Scientist: The target is a bacterial aspartyl protease: MGLPKVEAEVANPFDRERRKTLRFLVDSGAVCTAIPARELQRLGIEPTGQRTFFLANGQPVKRKLGEARITFEGHSATCVVLFGKAGDSTLLGVTTLENLGLIFDPLRQKILPPPMLLAEARRLFAERP

The starting design is a 63-residue minibinder: GKLEIEYDHISKETKAEARNFARRYIRHAKKRNRRARVKTEIRKIGRRYHVYIKTIRPKRASQ

Predicted structure:
Amino acid sequence: MGLPKVEAEVANPFDRERRKTLRFLVDSGAVCTAIPARELQRLGIEPTGQRTFFLANGQPVKRKLGEARITFEGHSATCVVLFGKAGDSTLLGVTTLENLGLIFDPLRQKILPPPMLLAEARRLFAERP
Amino acid sequence: GKLEIEYDHISKETKAEARNFARRYIRHAKKRNRRARVKTEIRKIGRRYHVYIKTIRPKRASQ
Repeated sequence: MGLPKVEAEVANPFDRERRKTLRFLVDSGAVCTAIPARELQRLGIEPTGQRTFFLANGQPVKRKLGEARITFEGHSATCVVLFGKAGDSTLLGVTTLENLGLIFDPLRQKILPPPMLLAEARRLFAERP
Repeated sequence: GKLEIEYDHISKETKAEARNFARRYIRHAKKRNRRARVKTEIRKIGRRYHVYIKTIRPKRASQ
């Protein structure tokens, strides 16, 4: 499978100096971004939940969930991530793209930058009395 | 005076999860800097709840 690969920075959302650039497979079929648990642990990212998934053969698996700050081409957001087990791919999922305000174009196999659609917290928190 | 302003956001599937994240963010921000002030806003956009965060804190003067 020739899924596109991109580099993105992963940081602890609560300690931004703990960060590392990882290489992700962009997978429009993956809802949630998956990062190897060892990488998340090294960044000090702790699990905050879990989710049950079903493999193709119907077997249930549980994966821990956490939050990681992801920066891609100047766009940053904190995203729900799965703690991947050894051997699992590092995947950039649809929810992360949406959090970053980006669109995956499946025809071109590219992430498109939608600069006019990016919502930023700065505008939402304009100072009010 | 000399303030740092930092923004963040995340989307969650439920309002409860969004509120939980906002509370955890405030707790962690204040643990790191007890003078931090955190503003949060939760908006439903489509099927998801977006948590928008603004953190205001004094710049560190190293002491």

Where does it sit?

Colleague: Its first strand pairs with the target's backbone at T78, with target R16, E67 and R69 nearby. Its helix lies against target F14, and its other strands face the target helix bearing L124 and F125. All structures and binding effects here come from computer modelling, not measurement.

Scientist: What do Y7W and Y52W do to the binder?

Colleague: They are predicted to boost binding, so this mutant becomes the running best. On the first strand, W7 keeps touching target R122 and F125 and adds a backbone hydrogen bond to R69. On the third, W52 trades target L124 for A121 while holding F125. Larger rings may cover this helix better, but neither mutation can be credited alone.

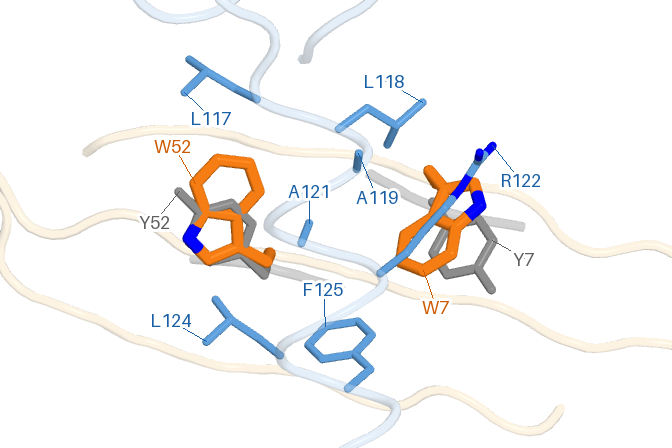
Y7W and Y52W near target A121, R122, L124 and F125, with old side chains gray, new ones orange and target residues blue. The close-ups each come from a single predicted structure, whose polar contacts are dashed; the text goes by what most predictions agree on, which may be fewer bonds.

Scientist: And adding E6S, I10Y and K39E?

Colleague: Predicted binding diminishes sharply, so they are dropped. E6 had a salt bridge to target R16, I10 lay against target E67, T78, C79 and V80, and K39 grazed target F125. Tyrosine may crowd position 10, but the mutant has no reliable placement to confirm that.

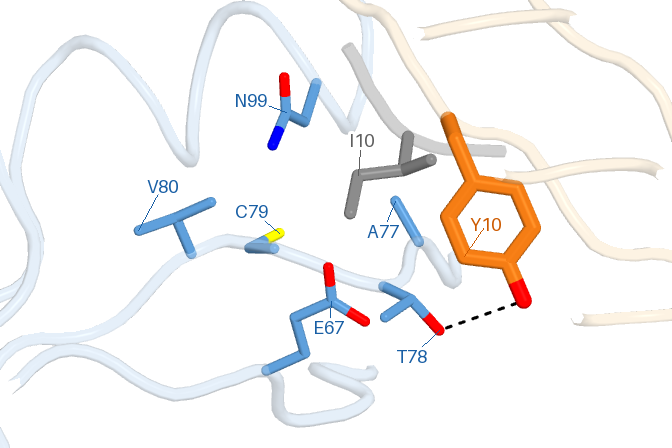
I10Y beside target E67, T78, C79 and V80.

Scientist: What about Y25L, R32K and K54D?

Colleague: That combination is predicted to diminish binding and is set aside. In the binder's helix, L25 still touches target F14 but cannot make tyrosine's hydrogen bond to R16, and K32 loses the salt bridge to target D15. On the third strand, D54 lets go of target F125. Any of these losses could contribute.

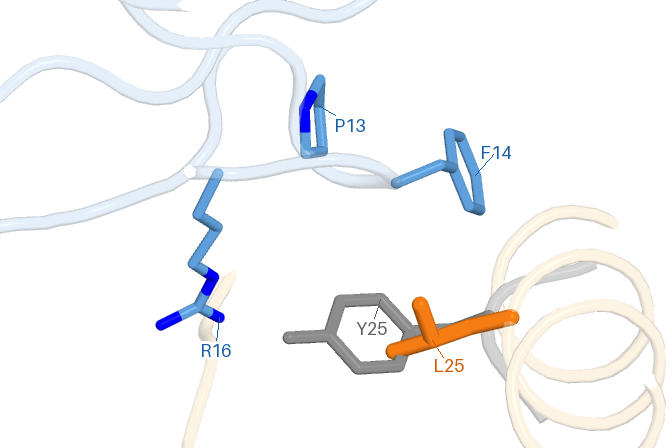
Y25L near target P13, F14 and R16.

Scientist: How does F21Y fare alone?

Colleague: It is predicted to boost binding and joins the running best. This helix residue packs against target F14, E67 and T78 both before and after. A hydroxyl may suit that partly polar patch, but it shows no new hydrogen bond, so the contacts don't explain the gain.

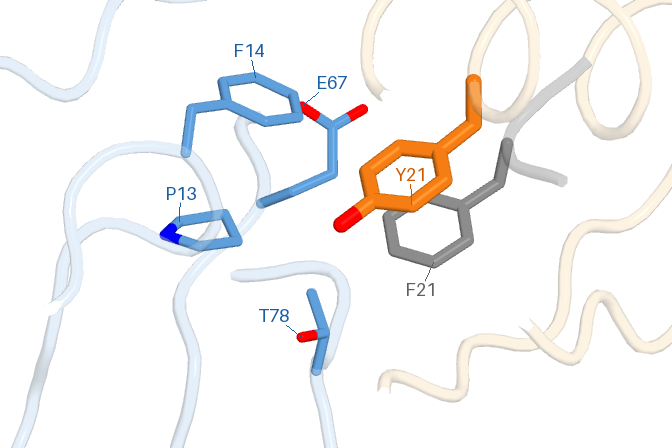
F21Y among target P13, F14, E67 and T78.

Scientist: And D8Y, on the first strand?

Colleague: It is predicted to diminish binding greatly, so D8 stays. The aspartate forms a salt bridge with target R69 and a hydrogen bond with T78. With tyrosine, the model cannot place the binder with confidence, which suggests a bulky neutral ring cannot replace a compact acid here.

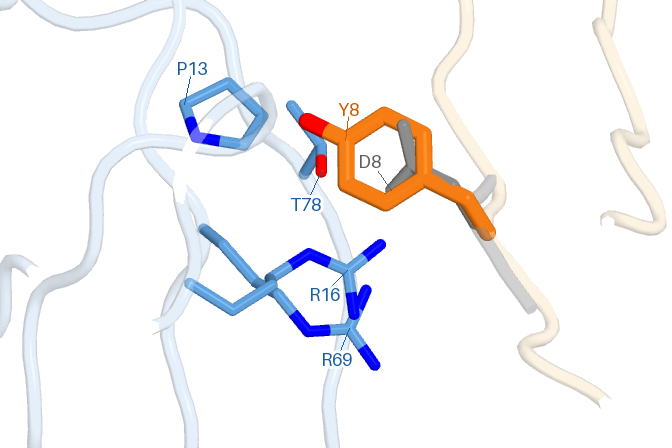
D8Y laid onto the earlier design's pose, near target R16, R69 and T78.

Scientist: What happens with Y21Q and K54E?

Colleague: They heavily diminish predicted binding and are discarded. Where Y21 packed on target F14, E67 and T78, glutamine only brushes the first two, and binder Y25 loses its hydrogen bond to target R16. Position 54 goes from no stable contact to grazing target F125, so the missing ring seems the likelier cause.

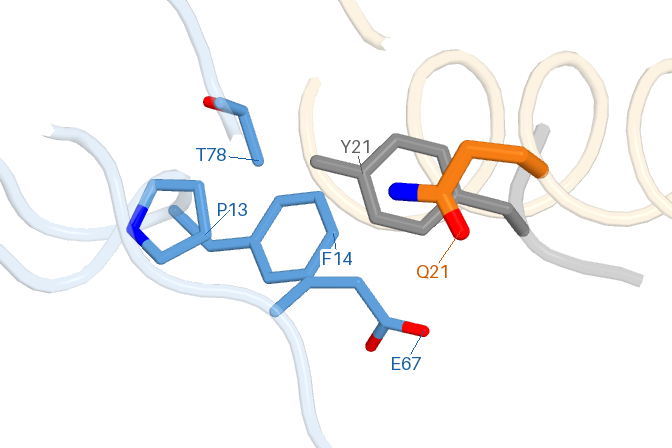
Y21Q beside target F14, E67 and T78.

Scientist: How about E6I with R24F?

Colleague: The pair is predicted to diminish binding severely, and the running best stands. E6 paired with target R16, while R24, in the helix, paired with target E67 and rested on T48. Hydrophobic side chains can form neither salt bridge, a plausible cause, though the mutant's position is too uncertain to inspect.

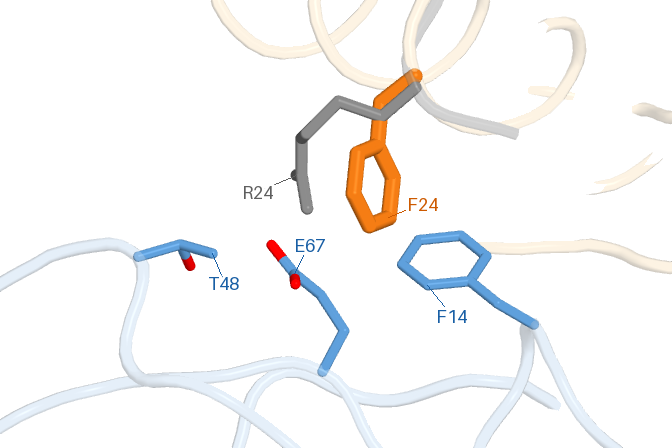
R24F laid onto the earlier design's pose, near target F14, T48 and E67.

Scientist: What of I5R, R24K and Y25F?

Colleague: Together they diminish predicted binding, so none is kept. On the first strand, R5 gains a salt bridge to target E127 where isoleucine only skimmed P129. But K24 leaves target E67 and T48 for F14, and F25 keeps target F14 while lacking the hydroxyl to bond with R16. Those losses apparently outweigh the new charge pair.

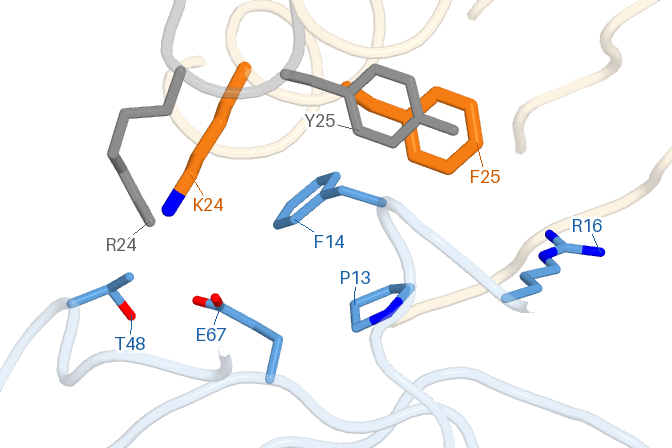
Y25F and R24K near target F14, R16, T48 and E67.

Scientist: And E6Q, D8N and H28N?

Colleague: The model expects them to diminish binding drastically, and they are dropped. The amides remove the charges that paired with target R16 and R69, and N28 removes a helix ring that touched target F14. Charge may matter beyond shape, but with three mutations and no trustworthy complex, that remains an inference.

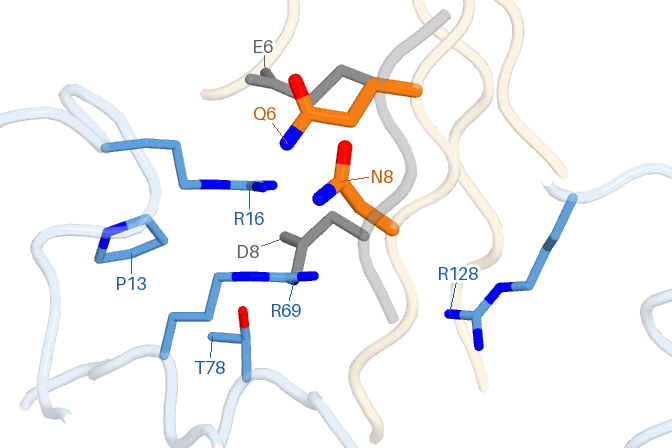
D8N and E6Q laid onto the earlier design's pose, near target R16, R69 and T78.

Scientist: What do W7E, S11Q and E41I give?

Colleague: A predicted boost in binding, and all three enter the running best. E7 gives up tryptophan's packing on target R128 but keeps a backbone hydrogen bond to R16, which needs no ring. Q11 reaches target N99 with a hydrogen bond where serine hardly made contact. On the second strand, I41 packs on target L124 and F125, a greasy patch the glutamate did not engage. Binder E6 loses its salt bridge to target R16, and the credit cannot be divided.

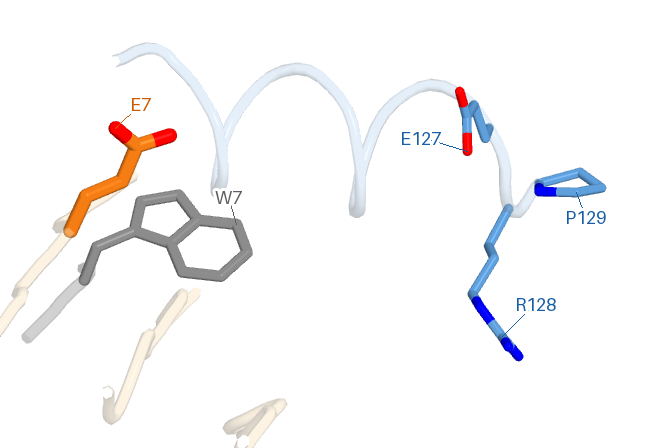
W7E near target E127, R128 and P129.

Scientist: What about R32K with K39R?

Colleague: Predicted binding is essentially unchanged, so they are not adopted. Position 32 now only grazes target F14 and D15 with either residue. K39 sat near the like charge of target R128, whereas R39 hydrogen-bonds to the backbone of target F125 and R128 and packs on F125 and P129. The extra contacts bring no evident benefit.

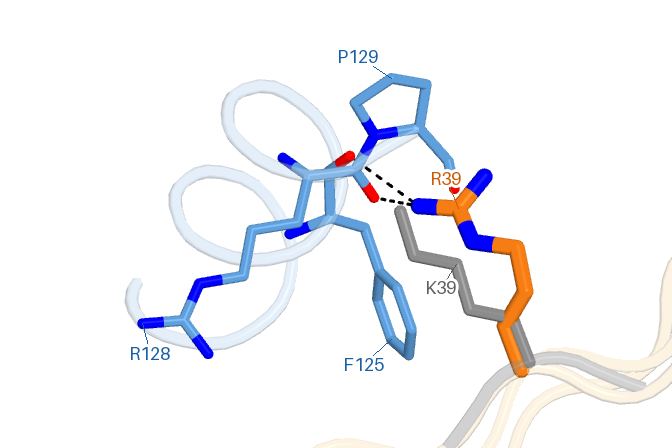
K39R beside target F125, R128 and P129.

Scientist: And R43H with I53V?

Colleague: These are predicted to diminish binding and are left out. On the second strand, R43 packed on target L124 despite the positive R123 nearby, while histidine scarcely reaches L124. Position 53 skims target F125 either way, and binder D8 loses a salt bridge to target R16. Arginine's length may be what helps.

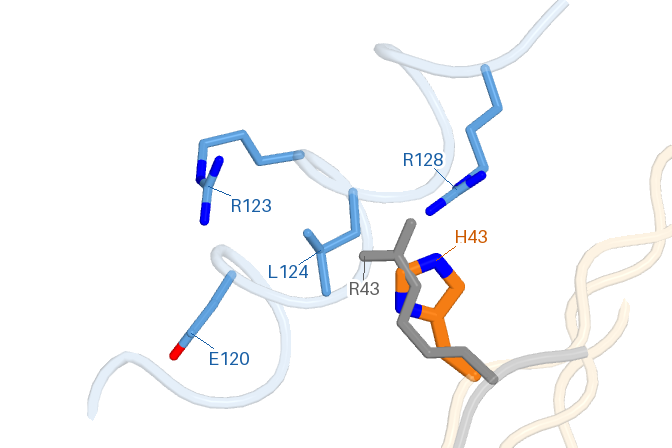
R43H near target E120, R123, L124 and R128.

Scientist: What does K12R do?

Colleague: It leaves predicted binding about level, and K12 stays. Both side chains reach from the first strand to form a salt bridge with target E67, while packing shifts from E67 to V80. Either positive residue seems to serve.

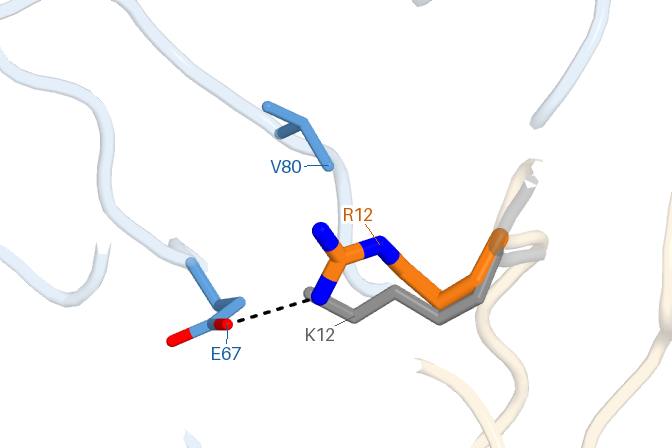
K12R beside target E67 and V80.

Scientist: How does Y21Q fare alongside R43E?

Colleague: The mutant is predicted to diminish binding steeply and is discarded. Q21 again gives up the ring's packing on target F14, E67 and T78. E43 removes the like charge near target R123 but nearly loses L124, and binder W52 loses L124 too. Lost packing probably dominates.

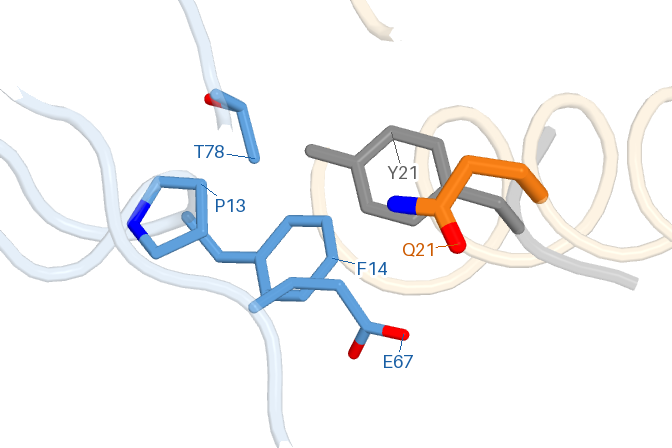
Y21Q near target P13, F14, E67 and T78.

Scientist: And D8G with R32L?

Colleague: They greatly diminish predicted binding, leaving the running best as it is. No dependable binding arrangement emerges. R32 was only brushing the target, so suspicion falls on glycine, which removes D8's links to target R16, R69 and T78 and may loosen the strand.

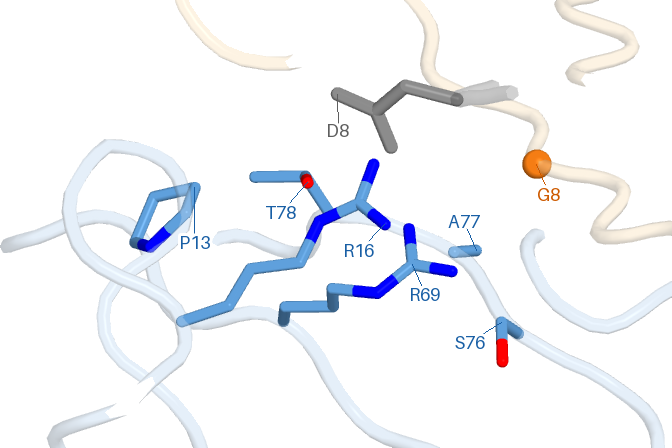
D8G near target R16, R69 and T78.

Scientist: What about Y21K and R24M?

Colleague: Binding is predicted to diminish by a wide margin, so neither is kept. K21 forms a salt bridge with target E67 but loses the ring's packing, while M24 abandons target E67 and T48 for F14. Moving the charge to position 21 apparently cannot replace the ring and arginine together.

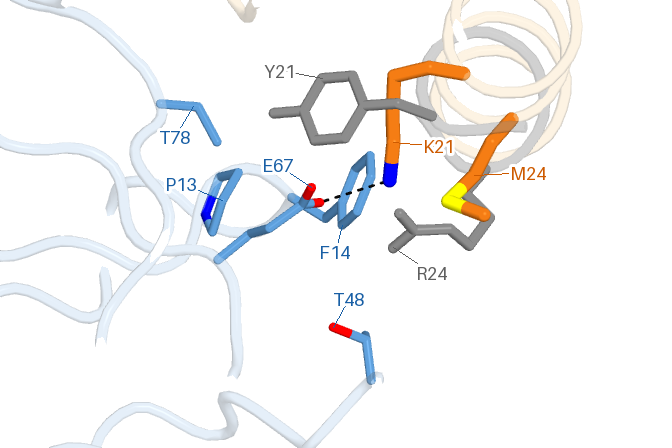
Y21K and R24M among target F14, T48, E67 and T78.

Scientist: And Q11R with I41E?

Colleague: Predicted binding holds roughly steady, and they are not carried forward. R11 swaps the hydrogen bond to target N99 for one to the E98 backbone, while packing on N99. E41 trades packing on target L124 and F125 for a salt bridge with R128. These positions may accept different chemistry, or the effects may cancel.

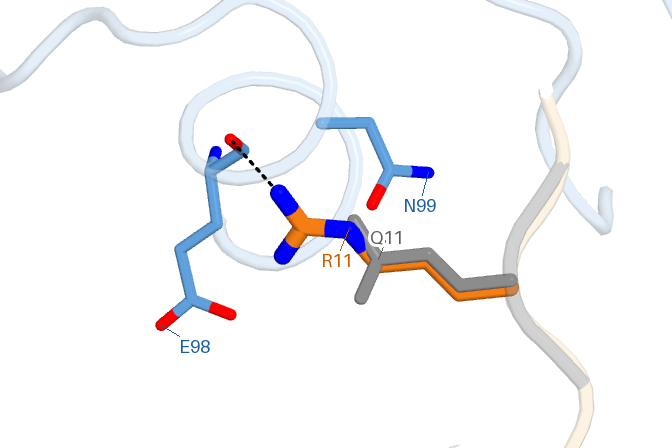
Q11R beside target E98 and N99.

Scientist: Which design comes out best overall?

Colleague: The one carrying Y7E, S11Q, F21Y, E41I and Y52W, confidently modelled and predicted to bind far better than the start: GKLEIEEDHIQKETKAEARNYARRYIRHAKKRNRRARVKTIIRKIGRRYHVWIKTIRPKRASQ

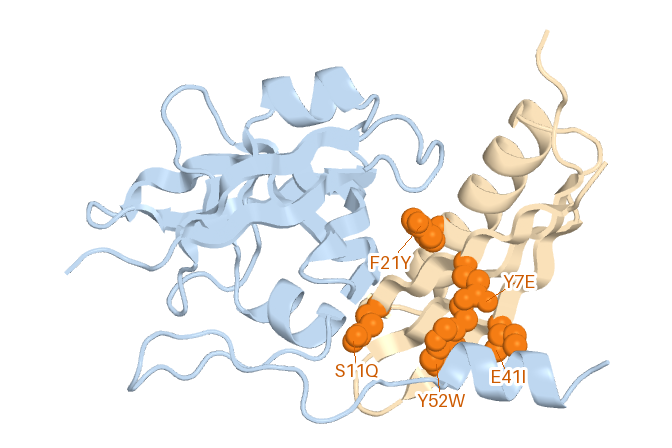
The final complex, with the target pale blue, the binder pale orange and side chains that differ from the start as orange spheres.

Scientist: So what does this target want from a binder?

Colleague: The predictions favor a strand paired with target T78 through binder H9, with aspartate at 8 facing target R16 and R69 and lysine or arginine at 12 facing target E67. In the helix, they favor tyrosine at 21 against target F14, E67 and T78. Arginine at 24, pairing with target E67, and tyrosine at 25, bonding to target R16, also look useful, as do binder E6 and I10, though these were only changed alongside other positions.

Over target L124 and F125, the favored design packs W52, I41 and the long R43. Binder positions 7, 11, 32, 39 and 41 appear more forgiving. The predictions argue against replacing D8, removing the ring at 21, or giving up established packing just to improve a charge match.